# Substitutions in a minibinder against NrdR

The target is the ATP-cone domain of the transcriptional repressor NrdR from Burkholderia mallei.

Target sequence: PAVVKKDGSRTEFDRRKIVASMQLALRKRPVAADAIDAAVARIEYQLLASGEREVRSEKLGELVMNELRQLDTIAYVRFASVYRRFEDVSE

Starting binder sequence: GKVSDEELEEFAEKTGSVEELVKLAGETIKELKDKGKFDDEEEKILVAITRAWVEDEEPTEEQEEKADEIWDKKVLPVVEEEAKKLAAQ

This is the structural model for those sequences.
């Protein structure tokens, strides 16, 4: 499906880029590449199961945070503390 | 020294959730800004890296290195100290 950003711009969902982004978030953390691949596959499956042709970037962000929470507590804390704080303030 | 993952996980168990660690980290960032130890450019770097992680955009190597430095040097040590204090109560 396409990922629609807040500014209305669109990009195609590319699991390789999501994997790289999660690897960056989990850098220095004891999380195997296979676990990251499985997490991205779950995100991809949820998007396909929804049947929607587009997904908002905010929804994708929540899916990524949910997977990070399960993979590594520290990576989740690092990510979520910034993401949720600035999401709330940007209004 | 540096607090291990085990100590942060113990904090989460004592307080009942990882979400309290997220809240503590966010409050730490705010406190550092209020004290002038964390400037607007550092905040912008953390926000940009966080959005790159979810919007499948690639950050520059400079952004990656700076974000890691900010977290490791400024934010996480304070979070770890506060978590230790709360776990010891």
């Amino acid at each position: 499906p396409a990922v629609v950003k807040k500014d209305g711009s669109r990009t195609e969902f590319d699991r390789r880029k999501i994997v790289a982004s999660m690897q960056l978030a989990l850098r220095k953390r004891p999380v195997a590449a296979d676990a990251i691949d499985a997490a991205v596959a779950r995100i991809e499956y949820q998007l396909l199961a929804s049947g929607e042709r587009e997904v908002r970037s905010e929804k994708l962000g929540e899916l990524v945070m949910n997977e990070l929470r399960q993979l590594d507590t520290i990576a989740y804390v690092r990510f979520a503390s910034v993401y949720r704080r600035f999401e709330d303030v940007s209004e | 020294g540096k607090v291990s993952d085990e100590e942060l996980e113990e904090f989460a168990e004592k307080t009942g959730s990882v979400e309290e660690l997220v809240k503590l980290a966010g409050e730490t960032i705010k406190e550092l800004k209020d004290k002038g130890k964390f400037d607007d450019e550092e905040e912008k770097i953390l926000v940009a890296i966080t959005r790159a992680w979810v919007e499948d955009e690639e950050p520059t190597e400079e952004q990656e290195e700076k974000a890691d430095e900010i977290w490791d040097k400024k934010v996480l040590p304070v979070v770890e100290e506060e978590a230790k204090k709360l776990a010891a109560q």

All structures and binding effects here come from computation, not measurement.

## Trial 1: p.Thr50Trp

Q: Binder Thr50, in helix 3, rests against target Phe79 and Tyr83. Is p.Thr50Trp predicted to bind better or worse than the starting design?

A: Worse, so it is dropped. Tryptophan keeps target Tyr83 but trades Phe79 for Phe86, suggesting it is too bulky for threonine's niche.

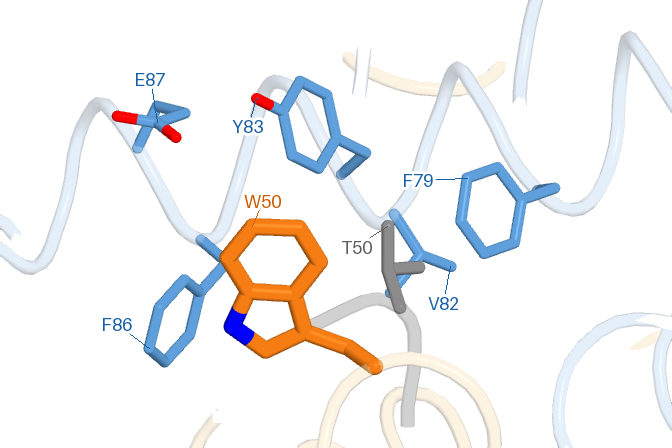
Binder p.Thr50Trp, old side chain gray and new orange, with target Phe79, Tyr83 and Phe86 in blue. Each close-up shows one of several predicted models, with close polar atoms joined by dashes; only those that persist from model to model count as bonds in the text.

## Trial 2: p.Leu8Ile, p.Trp53Gln

Q: Binder Leu8 (helix 1) touches target Ile74, and binder Trp53 (loop) touches target Leu24, Ala25 and Phe79. Are these substitutions worth keeping?

A: Not especially; predicted binding barely changes, and only improvements are carried forward. Isoleucine preserves leucine's contact. Glutamine loses target Ala25, perhaps compensating with a backbone hydrogen bond to Ser21.

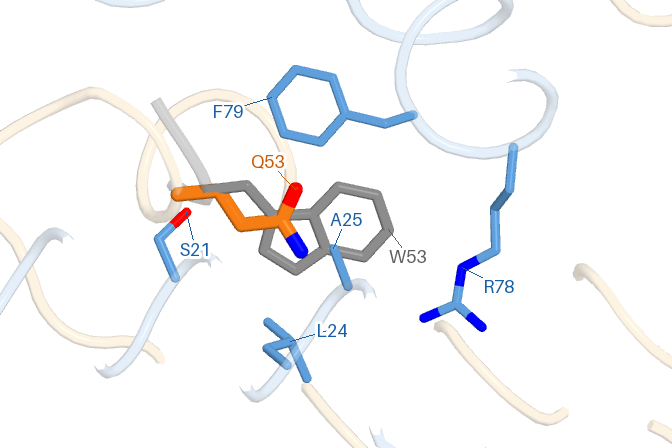
Binder p.Trp53Gln with target Ser21, Leu24 and Phe79.

## Trial 3: p.Glu19Asp

Q: Binder Glu19 (helix 2) forms salt bridges with target Arg69 and Arg84 and a hydrogen bond with Tyr76. Up, down or flat: where does p.Glu19Asp take predicted binding?

A: Flat. The shorter aspartate holds only target Arg69, so the other links may add little.

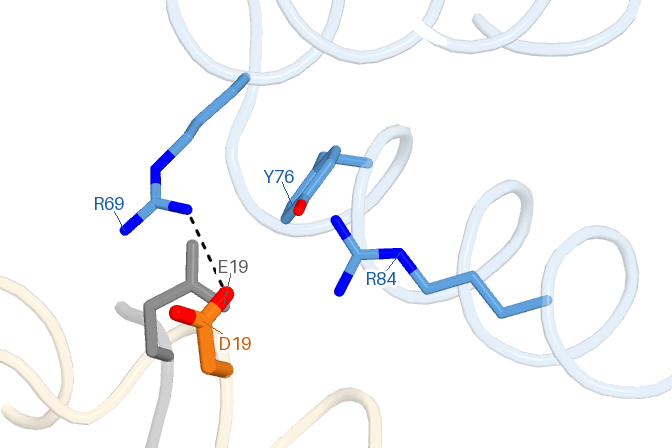
Binder p.Glu19Asp with target Arg69, Tyr76 and Arg84.

## Trial 4: p.Glu43Tyr

Q: Binder Glu43 (helix 3) pairs with target Arg85 and touches Phe86. Is p.Glu43Tyr predicted to bind better or worse than the best design so far?

A: Neither; about the same. Tyrosine loses the salt bridge but still meets target Phe86, where aromatic contact may offset the loss.

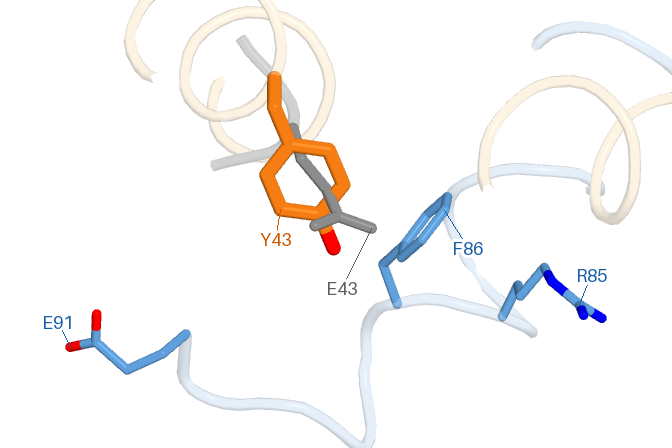
Binder p.Glu43Tyr with target Arg85 and Phe86.

## Trial 5: p.Leu21Phe, p.Trp53Thr

Q: Binder Leu21 (helix 2) meets target Val77, while the loop's Trp53 lies against target Leu24, Ala25 and Phe79. Is this pair worth adopting?

A: Not especially; computed binding hardly moves. Phenylalanine keeps target Val77, while threonine keeps Phe79 and hydrogen-bonds to Ser21 through its backbone, possibly making up for the missing ring.

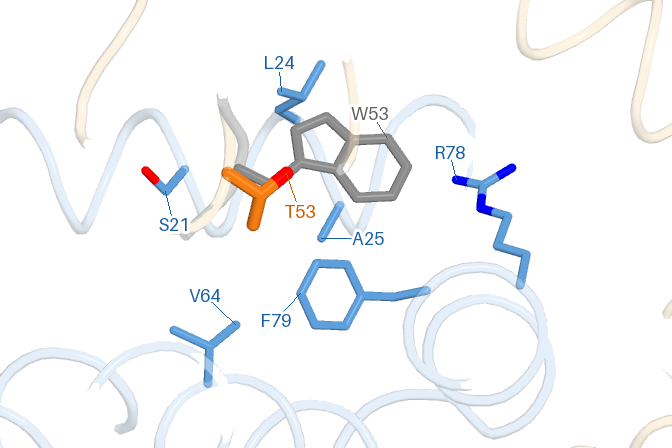
Binder p.Trp53Thr with target Ser21, Leu24 and Phe79.

## Trial 6: p.Ile29Leu

Q: Binder Ile29 (helix 2) grazes target Ser81, Val82 and Arg85. With p.Ile29Leu, is predicted binding up, down or flat?

A: Up, and the substitution is kept. Leucine only brushes target Ser81 and Val82, but binder Gly26 gains a backbone hydrogen bond to target Arg85. Moving the side-chain branch outward may let the helix settle better.

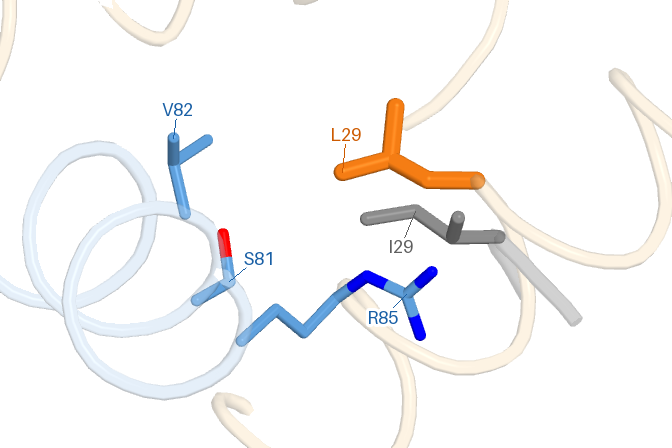
Binder p.Ile29Leu with target Ser81, Val82 and Arg85.

## Trial 7: p.Lys30Asn, p.Glu65Gln

Q: Binder Lys30 (helix 2) and Glu65 (helix 4) skim target Arg85 and Arg27, respectively. Do these neutral replacements make predicted binding better or worse?

A: Neither. Asparagine hydrogen-bonds to target Arg85, and glutamine has no lasting contact. Binder Glu19 loses target Tyr76 and Arg84, so small gains and losses may cancel.

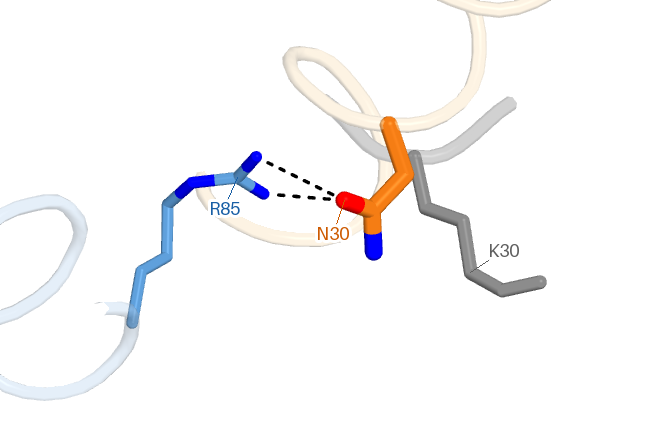
Binder p.Lys30Asn with target Arg85.

## Trial 8: p.Glu43Asp, p.Ala52Asp, p.Trp53Phe, p.Trp71Tyr

Q: In the best design so far, binder Trp53 sits among target Ile18, Ser21, Ser57, Leu60, Gly61, Phe79 and Tyr83. Its loop neighbour Ala52 grazes target Ser21 and Leu24, binder Glu43 grazes target Arg85, and binder Trp71 (helix 4) covers target Arg78 and Val82. Is this set worth keeping?

A: Not especially; predicted binding is similar. Phenylalanine retains most of the pocket, binder Asp43 pairs with target Arg85, and binder Tyr71 hydrogen-bonds to target Ser81. These largely conservative swaps may preserve enough chemistry, while binder Asp52 makes only glancing contacts.

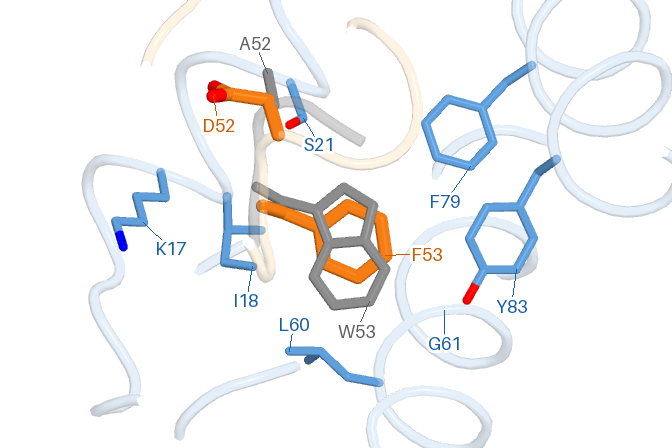
Binder p.Trp53Phe and p.Ala52Asp with target Lys17, Ser21, Leu60 and Phe79.

## Trial 9: p.Leu21Tyr, p.Leu29Arg, p.Glu65Gln, p.Ala67Gln

Q: Binder Leu21 contacts target Val77, and binder Leu29 brushes target Ser81 and Val82. In helix 4, binder Glu65 and Ala67 skim target Arg27 and Arg78, respectively. Up, down or flat: how does predicted binding respond to this set?

A: Far down, with no reliable placement of the binder from which to read contacts. Arginine near target Arg85 could be repelled, but no single substitution can be blamed.

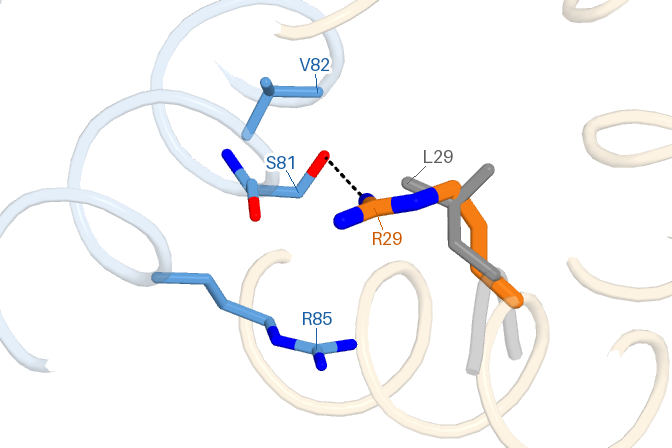
Binder p.Leu29Arg with target Ser81, Val82 and Arg85.

## Trial 10: p.Leu21Gln

Q: Binder Leu21 leans on target Val77. Is p.Leu21Gln expected to bind better or worse than the best design so far?

A: Worse. Glutamine scarcely reaches that valine. Since phenylalanine is tolerated in trial 5, the position probably needs a nonpolar side chain.

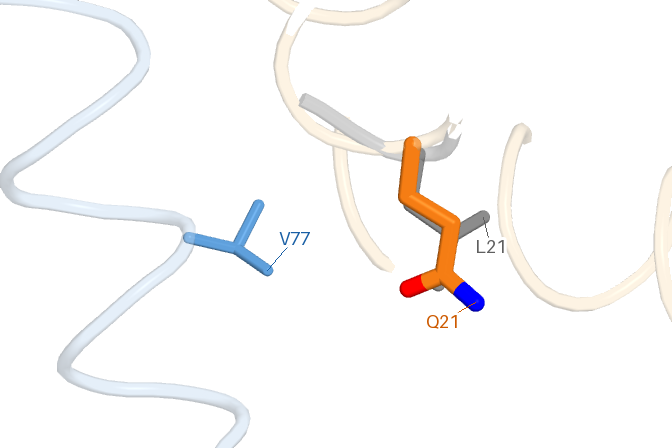
Binder p.Leu21Gln with target Val77.

## Trial 11: p.Asp5Leu, p.Glu43Tyr, p.Leu46Ala, p.Lys66Ile

Q: Binder Asp5 (helix 1) pairs with target Arg29 and touches Ile74. In helix 3, binder Glu43 grazes target Arg85 and binder Leu46 meets target Val82. Binder Lys66 (helix 4) has no stable target partner. Are these substitutions worth adopting?

A: Not especially; modelled binding barely shifts. Leucine touches target Arg29 without a salt bridge, tyrosine hydrogen-bonds to Arg85, and alanine and isoleucine make no lasting contact. New hydrogen bonds from binder Glu9 to target Thr73 may balance the losses.

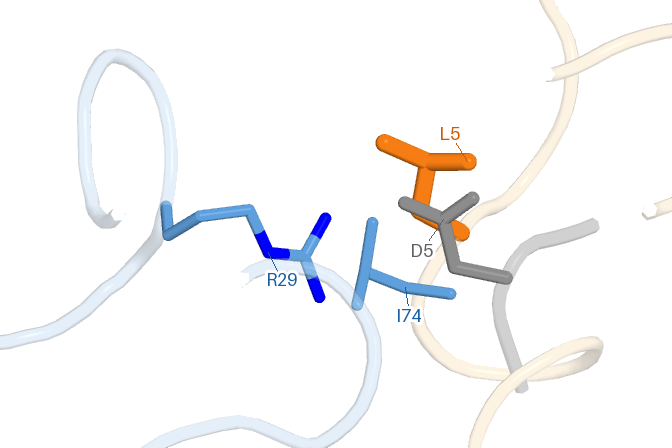
Binder p.Asp5Leu with target Arg29 and Ile74.

## Trial 12: p.Val18Thr, p.Val47Tyr, p.Thr50Leu, p.Trp71Ile

Q: Binder Val18 (helix 2) touches target Thr73 and Tyr76, and binder Val47 (helix 3) touches target Phe86. Binder Thr50 meets target Phe79, Val82 and Tyr83, while binder Trp71 covers target Arg78 and Val82. With all four replaced, is predicted binding up, down or flat?

A: Sharply down, and the modelled complex is too uncertain to interpret. Reshaping four packing residues together plausibly spoils the fit, though their effects cannot be separated.

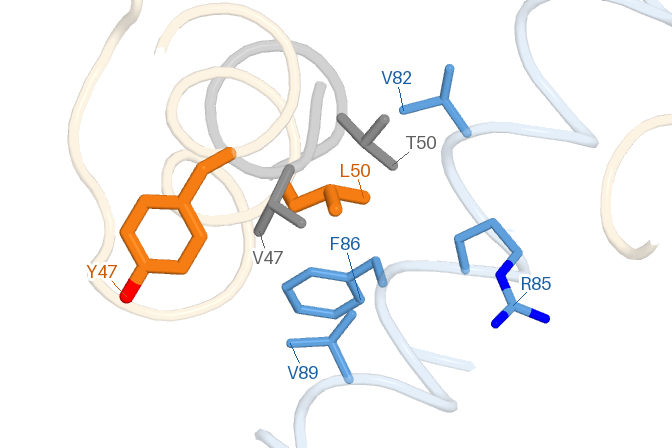
Binder p.Thr50Leu and p.Val47Tyr with target Val82, Arg85 and Phe86, the old binder overlaid on the new pose.

## Trial 13: p.Ala52Pro

Q: Binder Ala52, in the loop, lightly touches target Ser21 and Leu24. Is p.Ala52Pro predicted to bind better or worse?

A: Better, and it is carried forward. Proline presses against target Lys17 and Ser21. The backbone of binder Ile49 gains a hydrogen bond to target Ser21, and binder Arg51 gains one to the backbone of target Tyr83. The proline ring may hold the loop in a suitable shape.

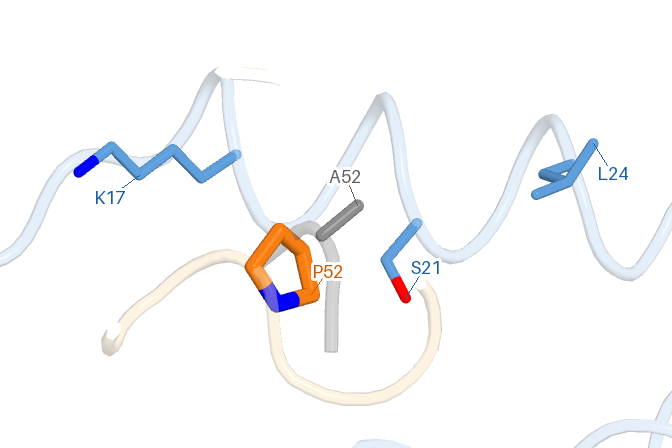
Binder p.Ala52Pro with target Lys17, Ser21 and Leu24.

## Trial 14: p.Val3Glu, p.Ile49Ala, p.Lys74Leu, p.Val78Leu

Q: Binder Ile49 (helix 3) touches target Leu24 and bonds through its backbone to Ser21. Binder Val3 (helix 1), Lys74 and Val78 (helix 4) lack persistent target contacts. Is this set worth keeping?

A: Yes, predicted binding improves, and all four stay. Alanine only skims the target, while binder Thr50 now supplies the backbone bond to target Ser21. A smaller side chain may ease the fit, but the other substitutions could matter too.

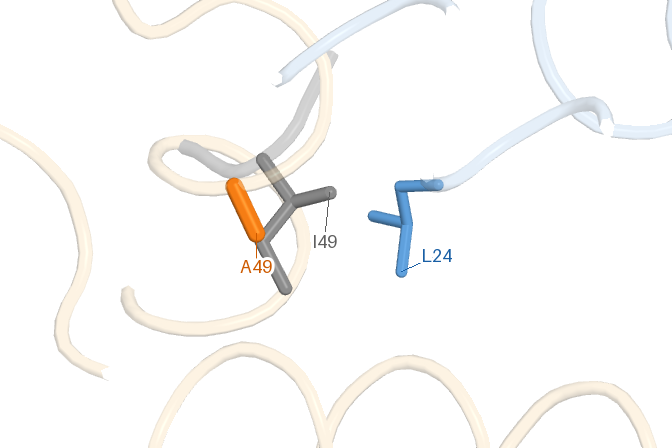
Binder p.Ile49Ala with target Leu24.

## Trial 15: p.Asp5Ala, p.Ala48Gly

Q: Binder Asp5 forms a salt bridge with target Arg29, and binder Ala48 (helix 3) has no regular target contact. Up, down or flat: what does this pair do to computed binding?

A: Up, so both are kept. Alanine merely brushes target Arg29 and Ile74, glycine finds no partner, and binder Lys30 now touches target Arg85. The contacts do not clearly explain the gain.

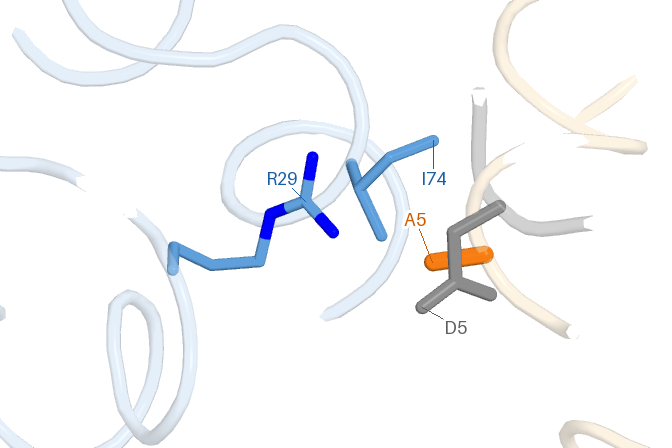
Binder p.Asp5Ala with target Arg29 and Ile74.

## Trial 16: p.Glu65Tyr

Q: Binder Glu65 just reaches target Arg27. Is p.Glu65Tyr predicted to bind better or worse than the best design so far?

A: Neither; about the same. Tyrosine makes no sustained contact, suggesting a peripheral position.

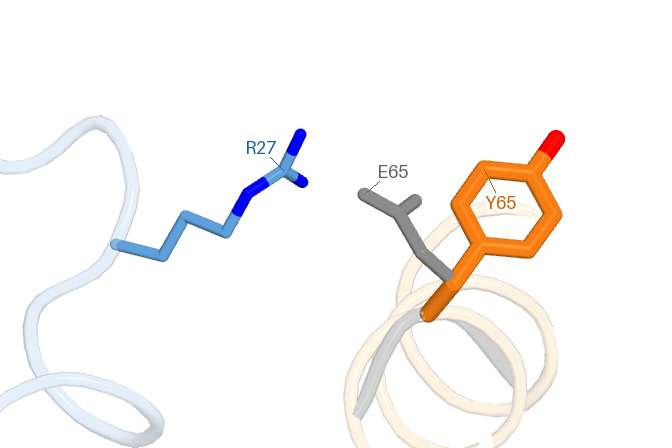
Binder p.Glu65Tyr with target Arg27.

## Trial 17: p.Trp53Phe

Q: Binder Trp53 nestles among target Ile18, Ser21, Ser57, Leu60, Gly61, Val64 and Phe79, hydrogen-bonding to Ser57. Is p.Trp53Phe worth adopting?

A: No, predicted binding falls steeply. Phenylalanine keeps only target Leu60, Gly61 and Phe79, and its ring cannot donate a hydrogen bond. Replacements here are tolerated in earlier combinations, so the loop, now containing proline, may have become less adaptable.

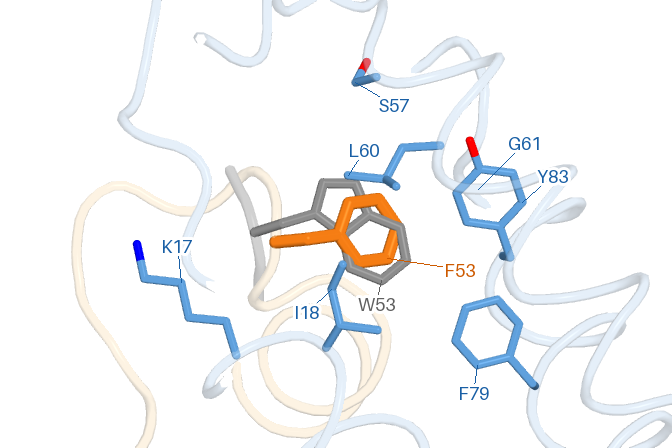
Binder p.Trp53Phe with target Ile18, Ser57, Leu60 and Phe79.

## Trial 18: p.Glu43Tyr

Q: Binder Glu43 has only slight contact with target Arg85. On this design, does p.Glu43Tyr leave predicted binding up, down or flat?

A: Far down. Tyrosine grazes target Arg85, Phe86 and Glu91. Binder Asp40 nears the like-charged target Glu91, and binder Leu8 and Leu46 lose their packing. Given the neutral results in trials 4 and 11, the harm probably depends on the surrounding sequence.

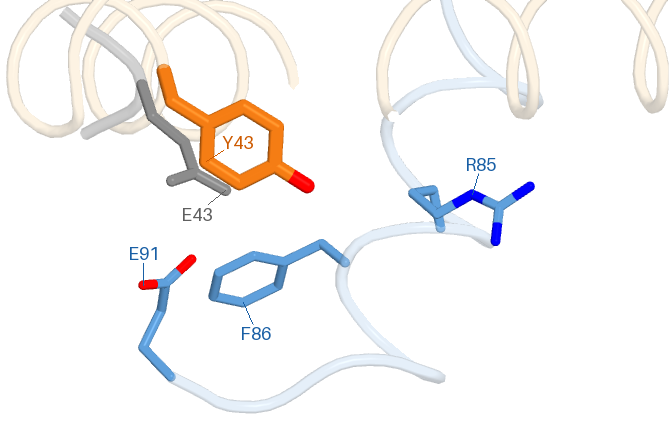
Binder p.Glu43Tyr with target Arg85, Phe86 and Glu91.

## Trial 19: p.Glu19Asp

Q: Binder Glu19 still engages target Arg69, Tyr76 and Arg84. Is p.Glu19Asp now predicted to bind better or worse?

A: Neither, so glutamate stays. Aspartate again keeps just the salt bridge to target Arg69, which appears sufficient.

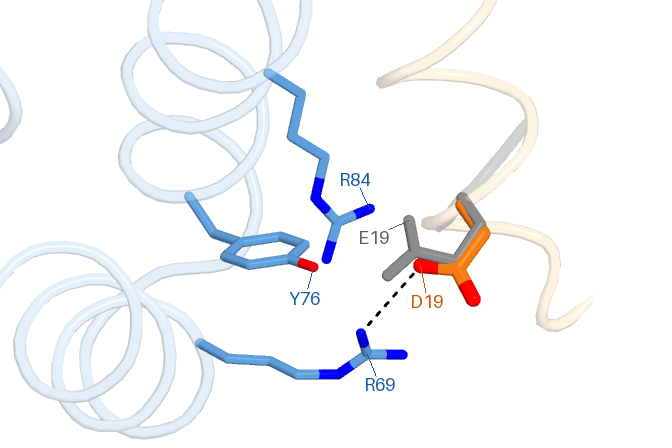
Binder p.Glu19Asp with target Arg69, Tyr76 and Arg84.

## The resulting design and what the target favors

The best design overall comes from trial 15 and is predicted to bind far better than the start, with a confidently modelled interface. It carries p.Val3Glu, p.Asp5Ala, p.Ile29Leu, p.Ala48Gly, p.Ile49Ala, p.Ala52Pro, p.Lys74Leu and p.Val78Leu.

Final binder sequence: GKESAEELEEFAEKTGSVEELVKLAGETLKELKDKGKFDDEEEKILVGATRPWVEDEEPTEEQEEKADEIWDKLVLPLVEEEAKKLAAQ

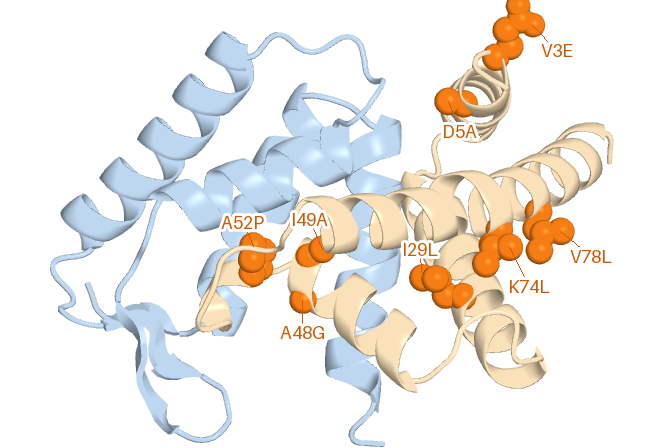
The final complex, target pale blue and binder pale orange, with side chains that differ from the start as orange spheres.

The predictions favor a binder loop with Pro52 against target Lys17 and Ser21, and Trp53 filling the pocket around target Ile18, Ser57, Leu60 and Phe79. Along the target helix from Thr73 to Phe86, they favor a nonpolar residue at binder position 21, leucine at 29 and a compact threonine at 50. Binder Val18, Val22, Val47 and Trp71 add packing there, though none is tested alone.

Acidic binder residues 19, 58, 68 and 72 pair with basic target residues, and either acid serves at 19. Binder positions 5 and 65 appear not to need their charge.

The predictions disfavor glutamine at binder position 21, tryptophan at 50 and, in the final sequence, phenylalanine at 53 or tyrosine at 43. They also caution against reshaping several packing residues at once, or assuming that a substitution tolerated in one design will be harmless in the next.